User: The target is a YCII-related domain-containing protein from the Terrabacteria group.

Target sequence: MREYIYILKLIPRLQDAGNWSEEDQDLVKQHFVRLKEYRDEGKVILAGKTDREDEKGFGIVIFKEASDEEAEVFMKEDPAVKHGIMTAEVFPYRVALYPE

Starting nanobody, numbered sequentially along the chain: QVQLVESGGGLVQAGGSLRLSCAASGFTSRIFTTAWFRRAPGKEREFVAAIIFAIGLHYYADSVKGRFTISRDHAKNTVSLQMNSLRPEDTAVYYCAATDDEDIDPLVASDYNYWGQGTRVTVSA

A model of the two together, with the target as the first chain:
Amino acid sequence: MREYIYILKLIPRLQDAGNWSEEDQDLVKQHFVRLKEYRDEGKVILAGKTDREDEKGFGIVIFKEASDEEAEVFMKEDPAVKHGIMTAEVFPYRVALYPE
Amino acid sequence: QVQLVESGGGLVQAGGSLRLSCAASGFTSRIFTTAWFRRAPGKEREFVAAIIFAIGLHYYADSVKGRFTISRDHAKNTVSLQMNSLRPEDTAVYYCAATDDEDIDPLVASDYNYWGQGTRVTVSA
């Protein structure tokens, strides 16, 4: 069992919340529901995003997988990535500190 | 404790605009969702709009879609409701509500655990 992070960015069109369609909002909802389910199962350690919506904004998902290949599949199956409203890149990672 | 204070209510003629603000203080980093609800005279409280902070989702009641816009100003720690094309039917006390629970239904008032005192909006014909 290894730790990974994938980093998410909204595509430029969606960096303005006023540009979100109902379909875009539904995909973001599916993305969030999936992360909650995997957090509850223990696969997702932490998910979050920056409090900004410009080009410097990003989200993170820290998670467990057995291999680099399986980590890439996990990232690519994220509904937001799969349907192209976010771009993402996955890296091997190490959670160095947890809150007490 | 989260404390919420609404402002921006008032009297406006039909077709006009108002901007409501909800200022949050206290442990505001724990807020997951903020919403606006309203209560018209003689009616039950109804959902108006919500924003889920962590993911930027927005929800609107059908009666206000296209006229009202909810937005967040992170720097000022406020949530705003821009109300355009106001109608007499929009007359109500508007309440800001918040929750720290990611598993609530944003449309359901009883799922919110922090509430403001309300700001009155009156839309004259």

Advisor: Every structure and every effect on binding here is a model's prediction, with no assay behind it.

User: What does the binder mutation F32V do to predicted affinity?

Advisor: It reduces it. The binder's Phe32, in CDR1, rests against a target phenylalanine that is also numbered 32. With valine, the model finds no reliable way to place the binder, perhaps because the short branch cannot replace the broad ring.

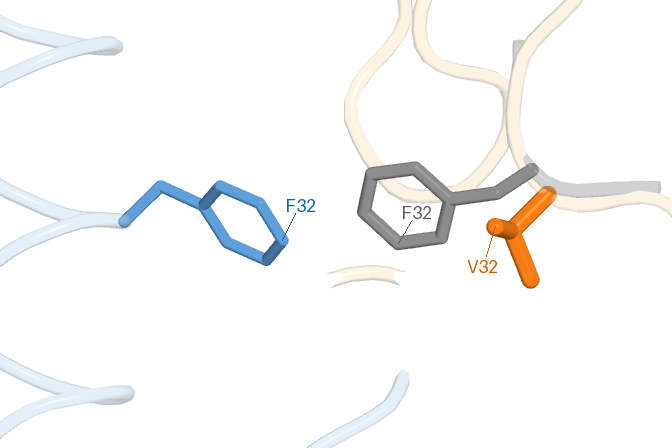
F32V beside target Phe32, with the old side chain in gray, the new one in orange and the target in blue. In every panel, a dashed line is a polar contact in that particular model; the description keeps to bonds found in a majority of the models.

User: What does F32R do to the strength of the modelled complex?

Advisor: It weakens it, and the binding pose is again uncertain. Arginine is long enough to reach, but a flexible, charged side chain is probably a poor partner for the target's Phe32 ring. The binder keeps its phenylalanine.

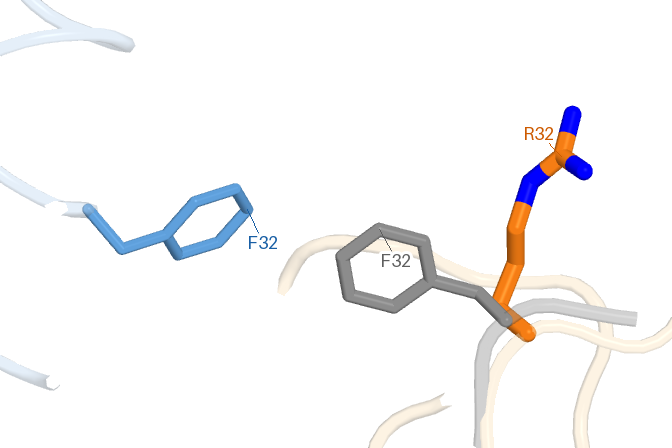
F32R shown with target Phe32.

User: Does I55V loosen the binder's predicted hold?

Advisor: No, the hold is expected to become firmer. In CDR2, Ile55 lies against target Phe32, while Val55 meets both Phe32 and Val28 on that target helix. Valine is nonpolar too but one carbon smaller, so it may fit more comfortably. This variant becomes the best design so far.

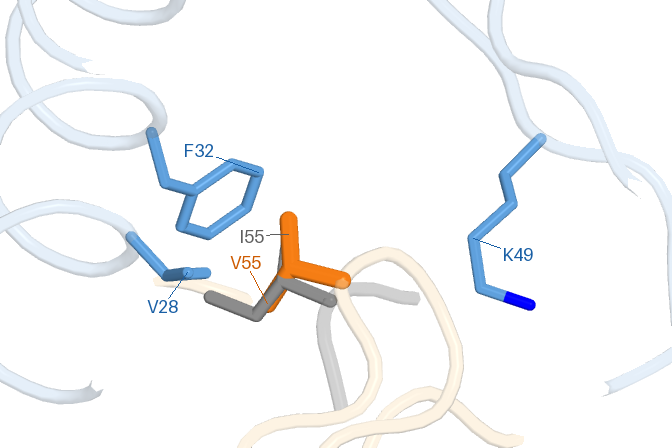
I55V with target Val28, Phe32 and Lys49.

User: Is that design expected to bind worse with H58L?

Advisor: No, about equally. Either residue at this CDR2 position touches target Ala17 and hydrogen-bonds to target Gln25 through its own backbone. That bond needs no particular side chain, which may explain the tolerance in this design. His58 stays.

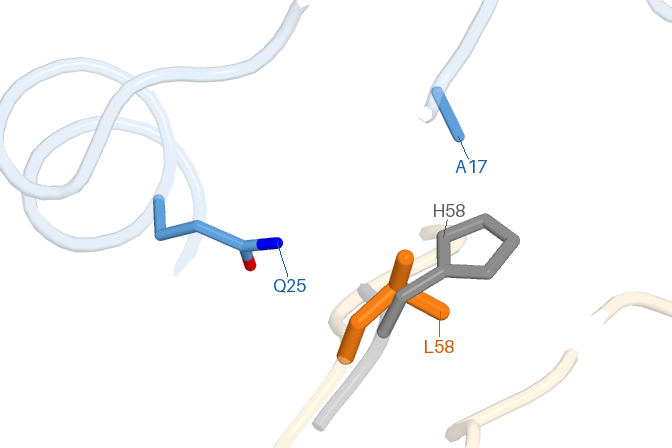
H58L with target Ala17 and Gln25.

User: What do E102Q and I104A together do to affinity?

Advisor: They are predicted to raise it. In CDR3, Glu102 makes a salt bridge with target Arg39 and a backbone hydrogen bond to target Lys36, whereas Gln102 only grazes those two and target Phe32. Neither Ile104 nor Ala104 has a lasting contact with the target. The contacts do not explain the gain, and neither mutation can be credited alone. Both join I55V in the best design so far.

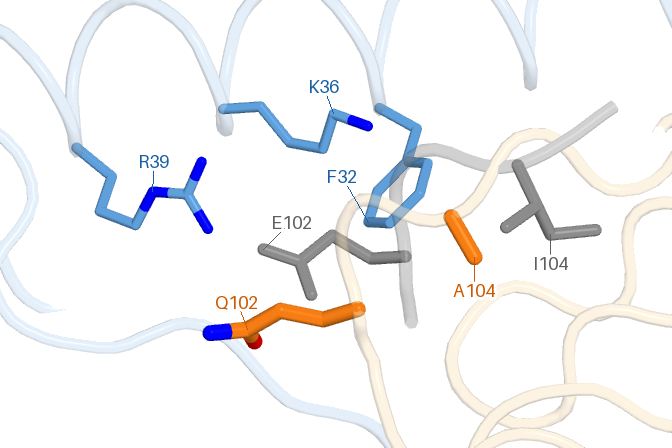
E102Q and I104A with target Phe32, Lys36 and Arg39.

User: How does L57S affect the strength of the complex?

Advisor: It greatly weakens the predicted complex. Leu57 in CDR2 spreads across Gln25, Val28, Lys29 and Phe32 of the target helix, and serine reaches only Val28. The binder's Tyr59 gains contact with target Lys29, but that apparently cannot replace leucine's nonpolar coverage. Leu57 is retained.

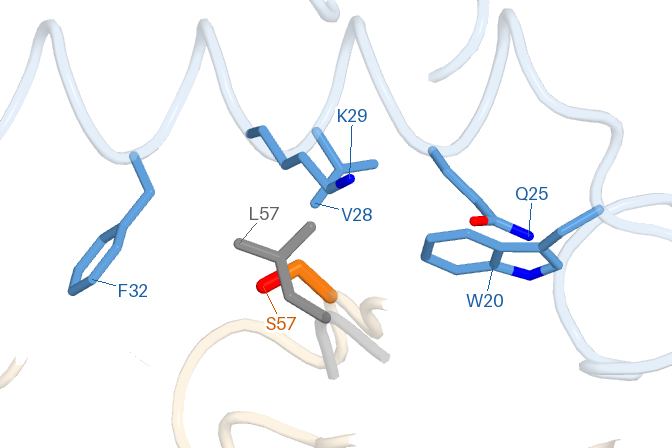
L57S with target Trp20, Gln25, Val28, Lys29 and Phe32.

User: Do F32W and G56W together reduce the binder's hold?

Advisor: No, the computed hold is about the same. The binder's Trp32 still lies against target Phe32. In CDR2, Gly56 only brushes target Trp20 and Lys49, while Trp56 packs against both, plus target Leu10, Phe58, Gly59 and Met86.

The binder also shifts. Its Phe53 backbone hydrogen-bonds to target Lys49 and its Thr69 meets target Ala17, but its Asp103 loses salt bridges to target Lys36 and Arg39. The gains and losses may cancel, and neither mutation is kept.

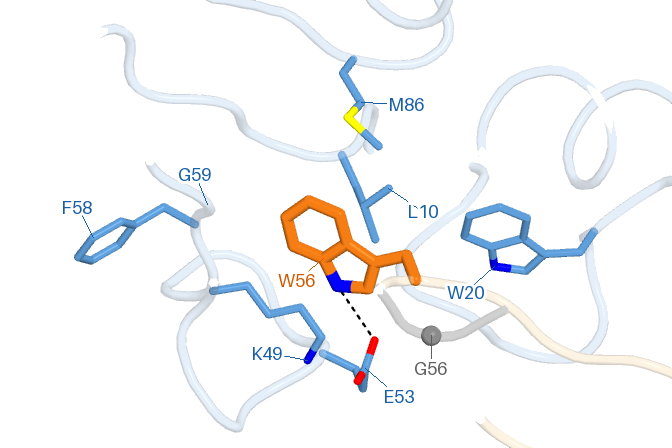
G56W with target Leu10, Trp20, Lys49, Glu53, Phe58, Gly59 and Met86.

User: Is the D103Q variant going to bind worse?

Advisor: Yes, far worse in the prediction. Asp103 in CDR3 pairs its negative charge with target Lys36 and Arg39, while glutamine makes only a glancing contact with Arg39. A neutral amide cannot form salt bridges, which probably accounts for the loss. Asp103 stays.

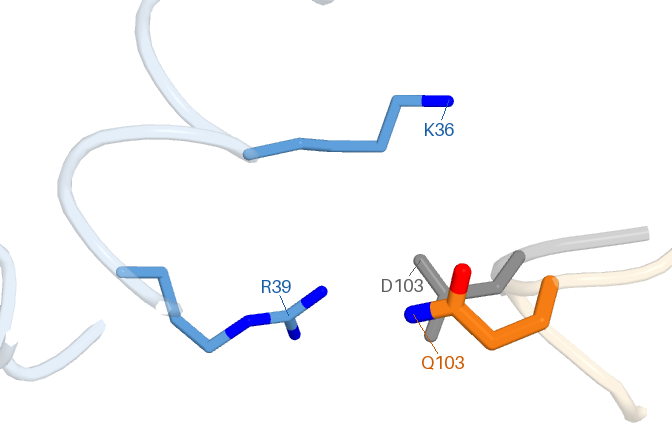
D103Q with target Lys36 and Arg39.

User: What does F32Y combined with L57R do to affinity?

Advisor: It sharply reduces predicted affinity. The binder's Phe32 and Leu57 both rest on the target helix, and with the replacements no dependable pose emerges. Arginine would bring positive charge near target Lys29, a plausible problem, but its effect cannot be separated from that of tyrosine's added hydroxyl. Both are dropped.

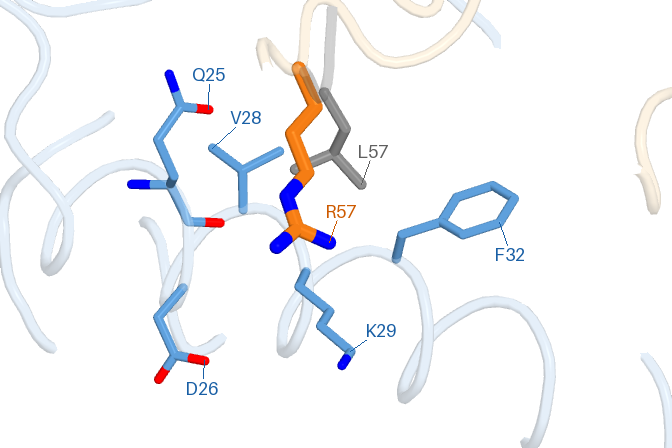
L57R with target Gln25, Asp26, Val28, Lys29 and Phe32.

User: What does F53L do to the strength of the modelled complex?

Advisor: Nothing notable. Phe53 in CDR2 has only marginal contact with target Lys49, and so does leucine. The ring seems to contribute little to the interface, and the best design so far is unchanged.

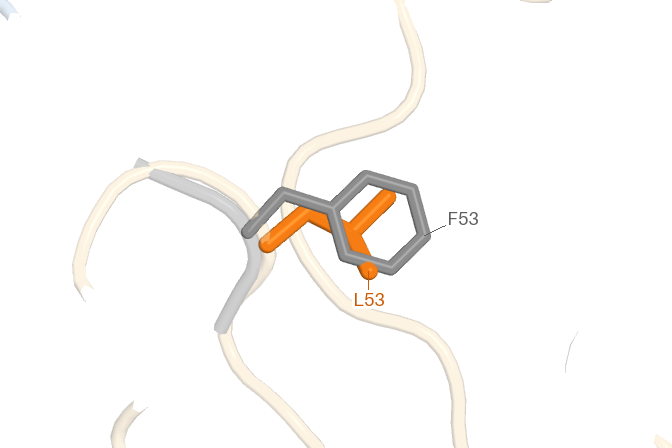
F53L, with no target residue near enough to be drawn.

User: Does D103S loosen the hold on the target?

Advisor: Yes, the predicted hold is reduced. The salt bridges to target Lys36 and Arg39 disappear, and serine finds no stable contact in their place. Being small and polar appears insufficient without the charge, so aspartate remains.

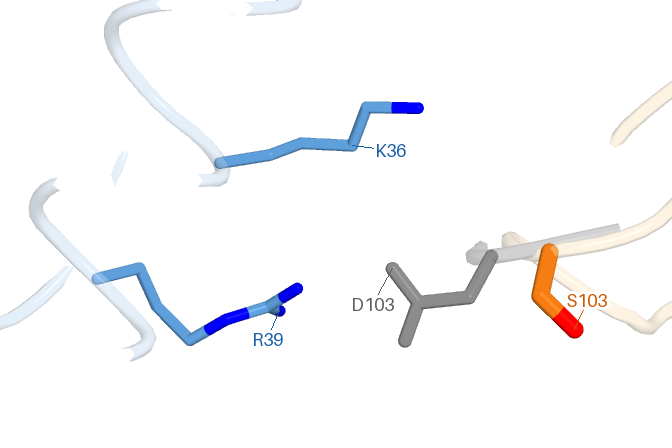
D103S with target Lys36 and Arg39.

User: Is a variant with I52M and V55K expected to bind worse?

Advisor: Yes, much worse. In CDR2, Ile52 skims target Phe32 and Val55 sits against it, but the mutated binder cannot be placed with confidence. A charged lysine seems ill suited to that nonpolar spot, although methionine may contribute too. Neither is carried forward.

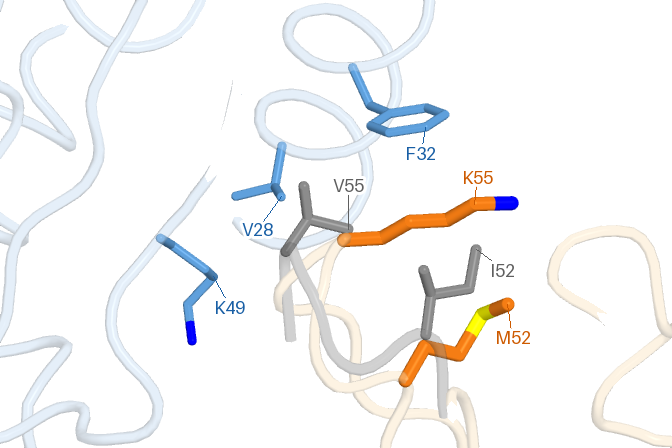
V55K and I52M with target Val28, Phe32 and Lys49.

User: What happens to affinity with G56E and D103I?

Advisor: It is predicted to fall steeply. Before the change, Gly56 lightly touches target Trp20 and Lys49, and Asp103 bridges to target Lys36 and Arg39. Afterward, the pose is too uncertain to read contacts from. Losing aspartate is a likely cause, given the single mutations there, while the effect of Glu56 is unresolved. The pair is set aside.

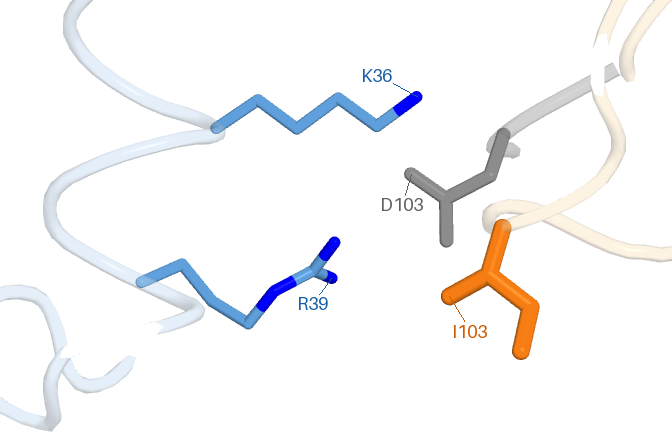
D103I with target Lys36 and Arg39.

User: What do L57E and Y59W do to the strength of the complex?

Advisor: They weaken it severely in the model, which settles on no clear pose. Leu57 covers the target helix from Gln25 to Phe32, while Tyr59, also in CDR2, just reaches target Gln25 and Lys29. Burying a carboxylate in place of leucine could be costly, but the larger tryptophan may also matter. Neither is kept.

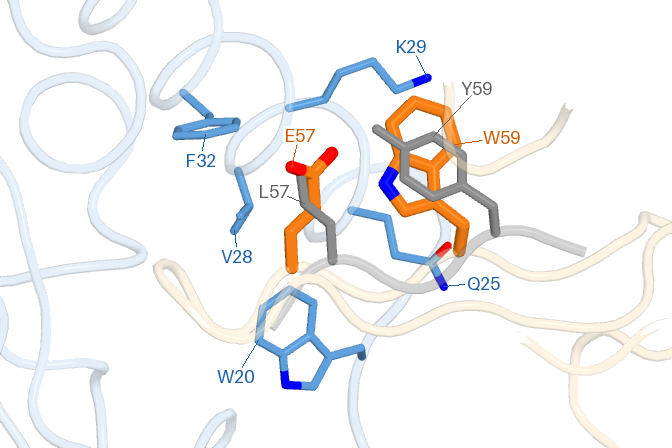
L57E and Y59W with target Trp20, Gln25, Val28, Lys29 and Phe32.

User: Does D103T reduce how well the binder holds on?

Advisor: Yes, the predicted hold is greatly reduced. Threonine gives up the salt bridges to target Lys36 and Arg39 and has no consistent target contact, although the binder's His58 gains a hydrogen bond to target Gln25. As with glutamine and serine, the missing charge is the likely cause. Asp103 stays.

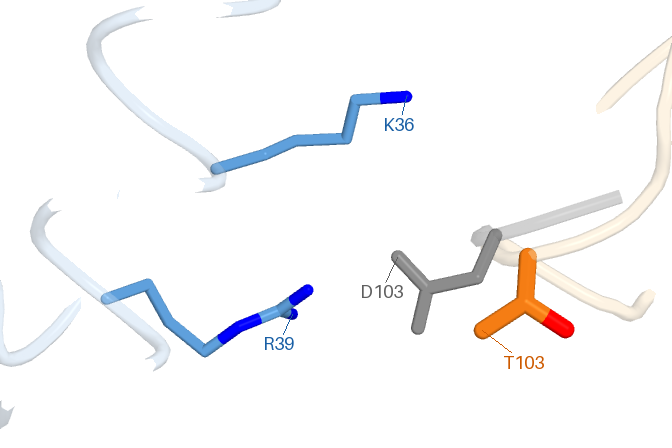
D103T with target Lys36 and Arg39.

User: Is the G56N variant going to bind worse?

Advisor: No, it is predicted to bind better. Glycine has no side chain and hardly engages target Trp20 and Lys49, whereas asparagine hydrogen-bonds to Glu53 in a target loop. Its amide is a good donor for a carboxylate and seems compact enough to fit. G56N joins the best design so far.

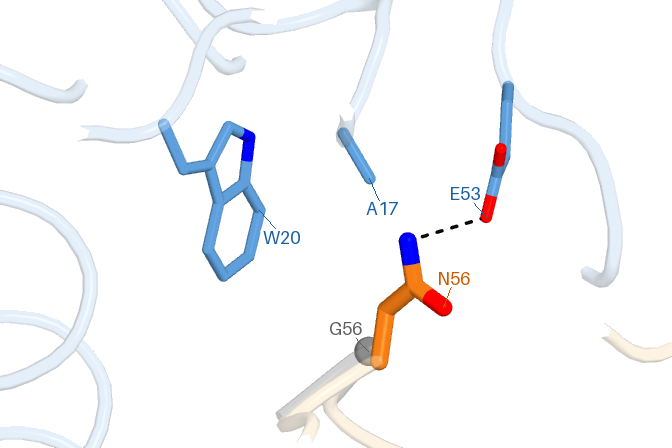
G56N with target Ala17, Trp20 and Glu53.

User: What does Y59R do to that design's affinity?

Advisor: It lowers predicted affinity a great deal. Tyr59 sits at the fringe of target Gln25 and Lys29, and arginine puts a positive charge close to that lysine, so repulsion is a likely cause. Binder Val55 and Asn56 gain packing against target Val28 and Glu53, respectively, but Gln102 loses the hydrogen bond it makes to target Arg39 in the best design so far. Tyr59 is retained.

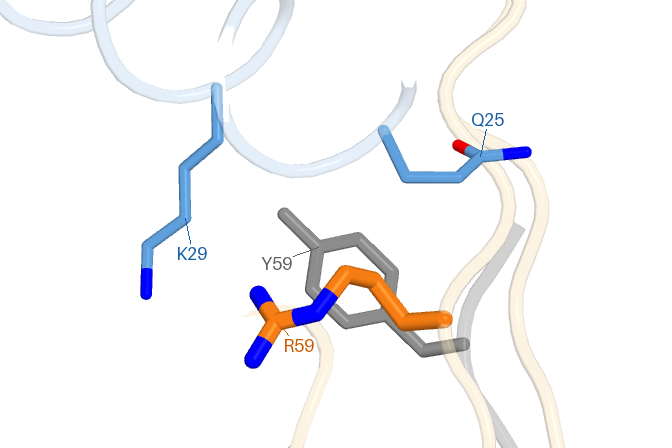
Y59R with target Gln25 and Lys29.

User: How does N56Y change the strength of the complex?

Advisor: The modelled complex becomes much weaker. Tyrosine trades the hydrogen bond to target Glu53 for packing against target Leu10, Trp20, Lys49, Glu53 and Met86. Elsewhere, binder Leu57 gains target Phe32 but loses Gln25, binder His58 gains a hydrogen bond to that glutamine, and binder Gln102 loses its bond to target Arg39. The extra packing apparently does not repay the lost polar contacts, so Asn56 stays.

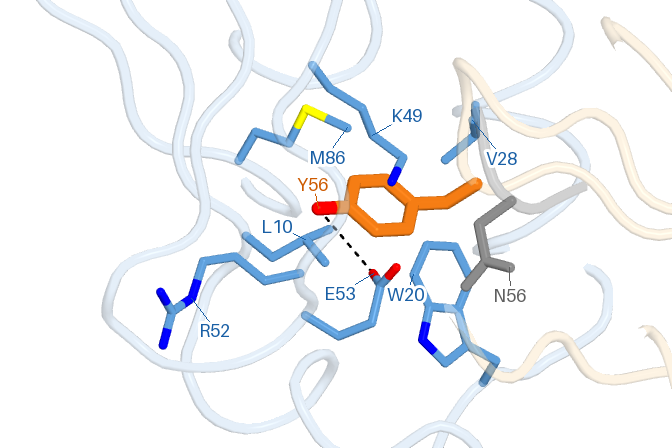
N56Y with target Leu10, Trp20, Val28, Lys49, Arg52, Glu53 and Met86.

User: Does H58L loosen the hold when made in the current best design?

Advisor: Yes, the predicted hold is reduced. His58 makes its backbone hydrogen bond to target Gln25, but here Leu58 loses the bond and scarcely meets that residue. The same mutation is neutral before E102Q, I104A and G56N are added, which suggests that its effect depends on how the surrounding loops sit. His58 is kept.

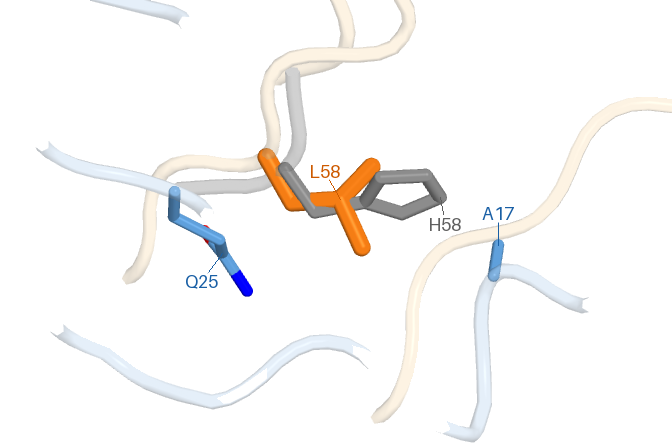
H58L with target Ala17 and Gln25.

User: Which design ranks best overall?

Advisor: The one carrying I55V, G56N, E102Q and I104A. It is predicted to bind far better than the starting nanobody, and its interface is modelled with confidence.

Its sequence: QVQLVESGGGLVQAGGSLRLSCAASGFTSRIFTTAWFRRAPGKEREFVAAIIFAVNLHYYADSVKGRFTISRDHAKNTVSLQMNSLRPEDTAVYYCAATDDQDADPLVASDYNYWGQGTRVTVSA

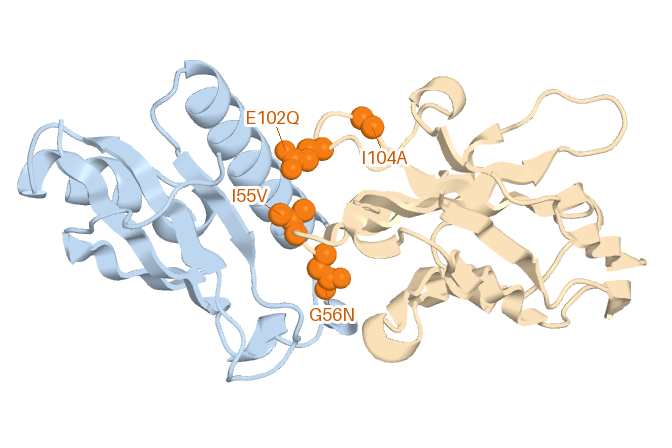
The whole final complex, with the target in pale blue, the binder in pale orange and the side chains that differ from the start as orange spheres.

User: What does this target want from a binder?

Advisor: The predictions favor a nonpolar patch against the target helix that carries Gln25, Val28, Lys29 and Phe32. On the binder, that means an aromatic ring at 32, a compact valine at 55 and leucine at 57, with Ile52 alongside.

Around that patch they favor matched polar partners. Binder position 103 wants aspartate's negative charge facing target Arg39 and Lys36, though only the Arg39 bridge persists in the final design. Position 56 does best with asparagine bonding to target Glu53. The binder's His58 backbone bonds to target Gln25, its Gln102 bonds to target Arg39, and its framework Arg72 and His74 engage target Asp51. Gln102 is assessed only together with Ala104, and the framework pair is never varied.

The predictions argue against removing the ring at binder position 32, shrinking Leu57 to serine, neutralizing Asp103 or placing a positive charge beside target Lys29. Charges at binder positions 55 and 57 also look unfavorable, though that rests on paired mutations. Large aromatics at 56 touch more of the target, yet neither variant carrying one improves predicted binding.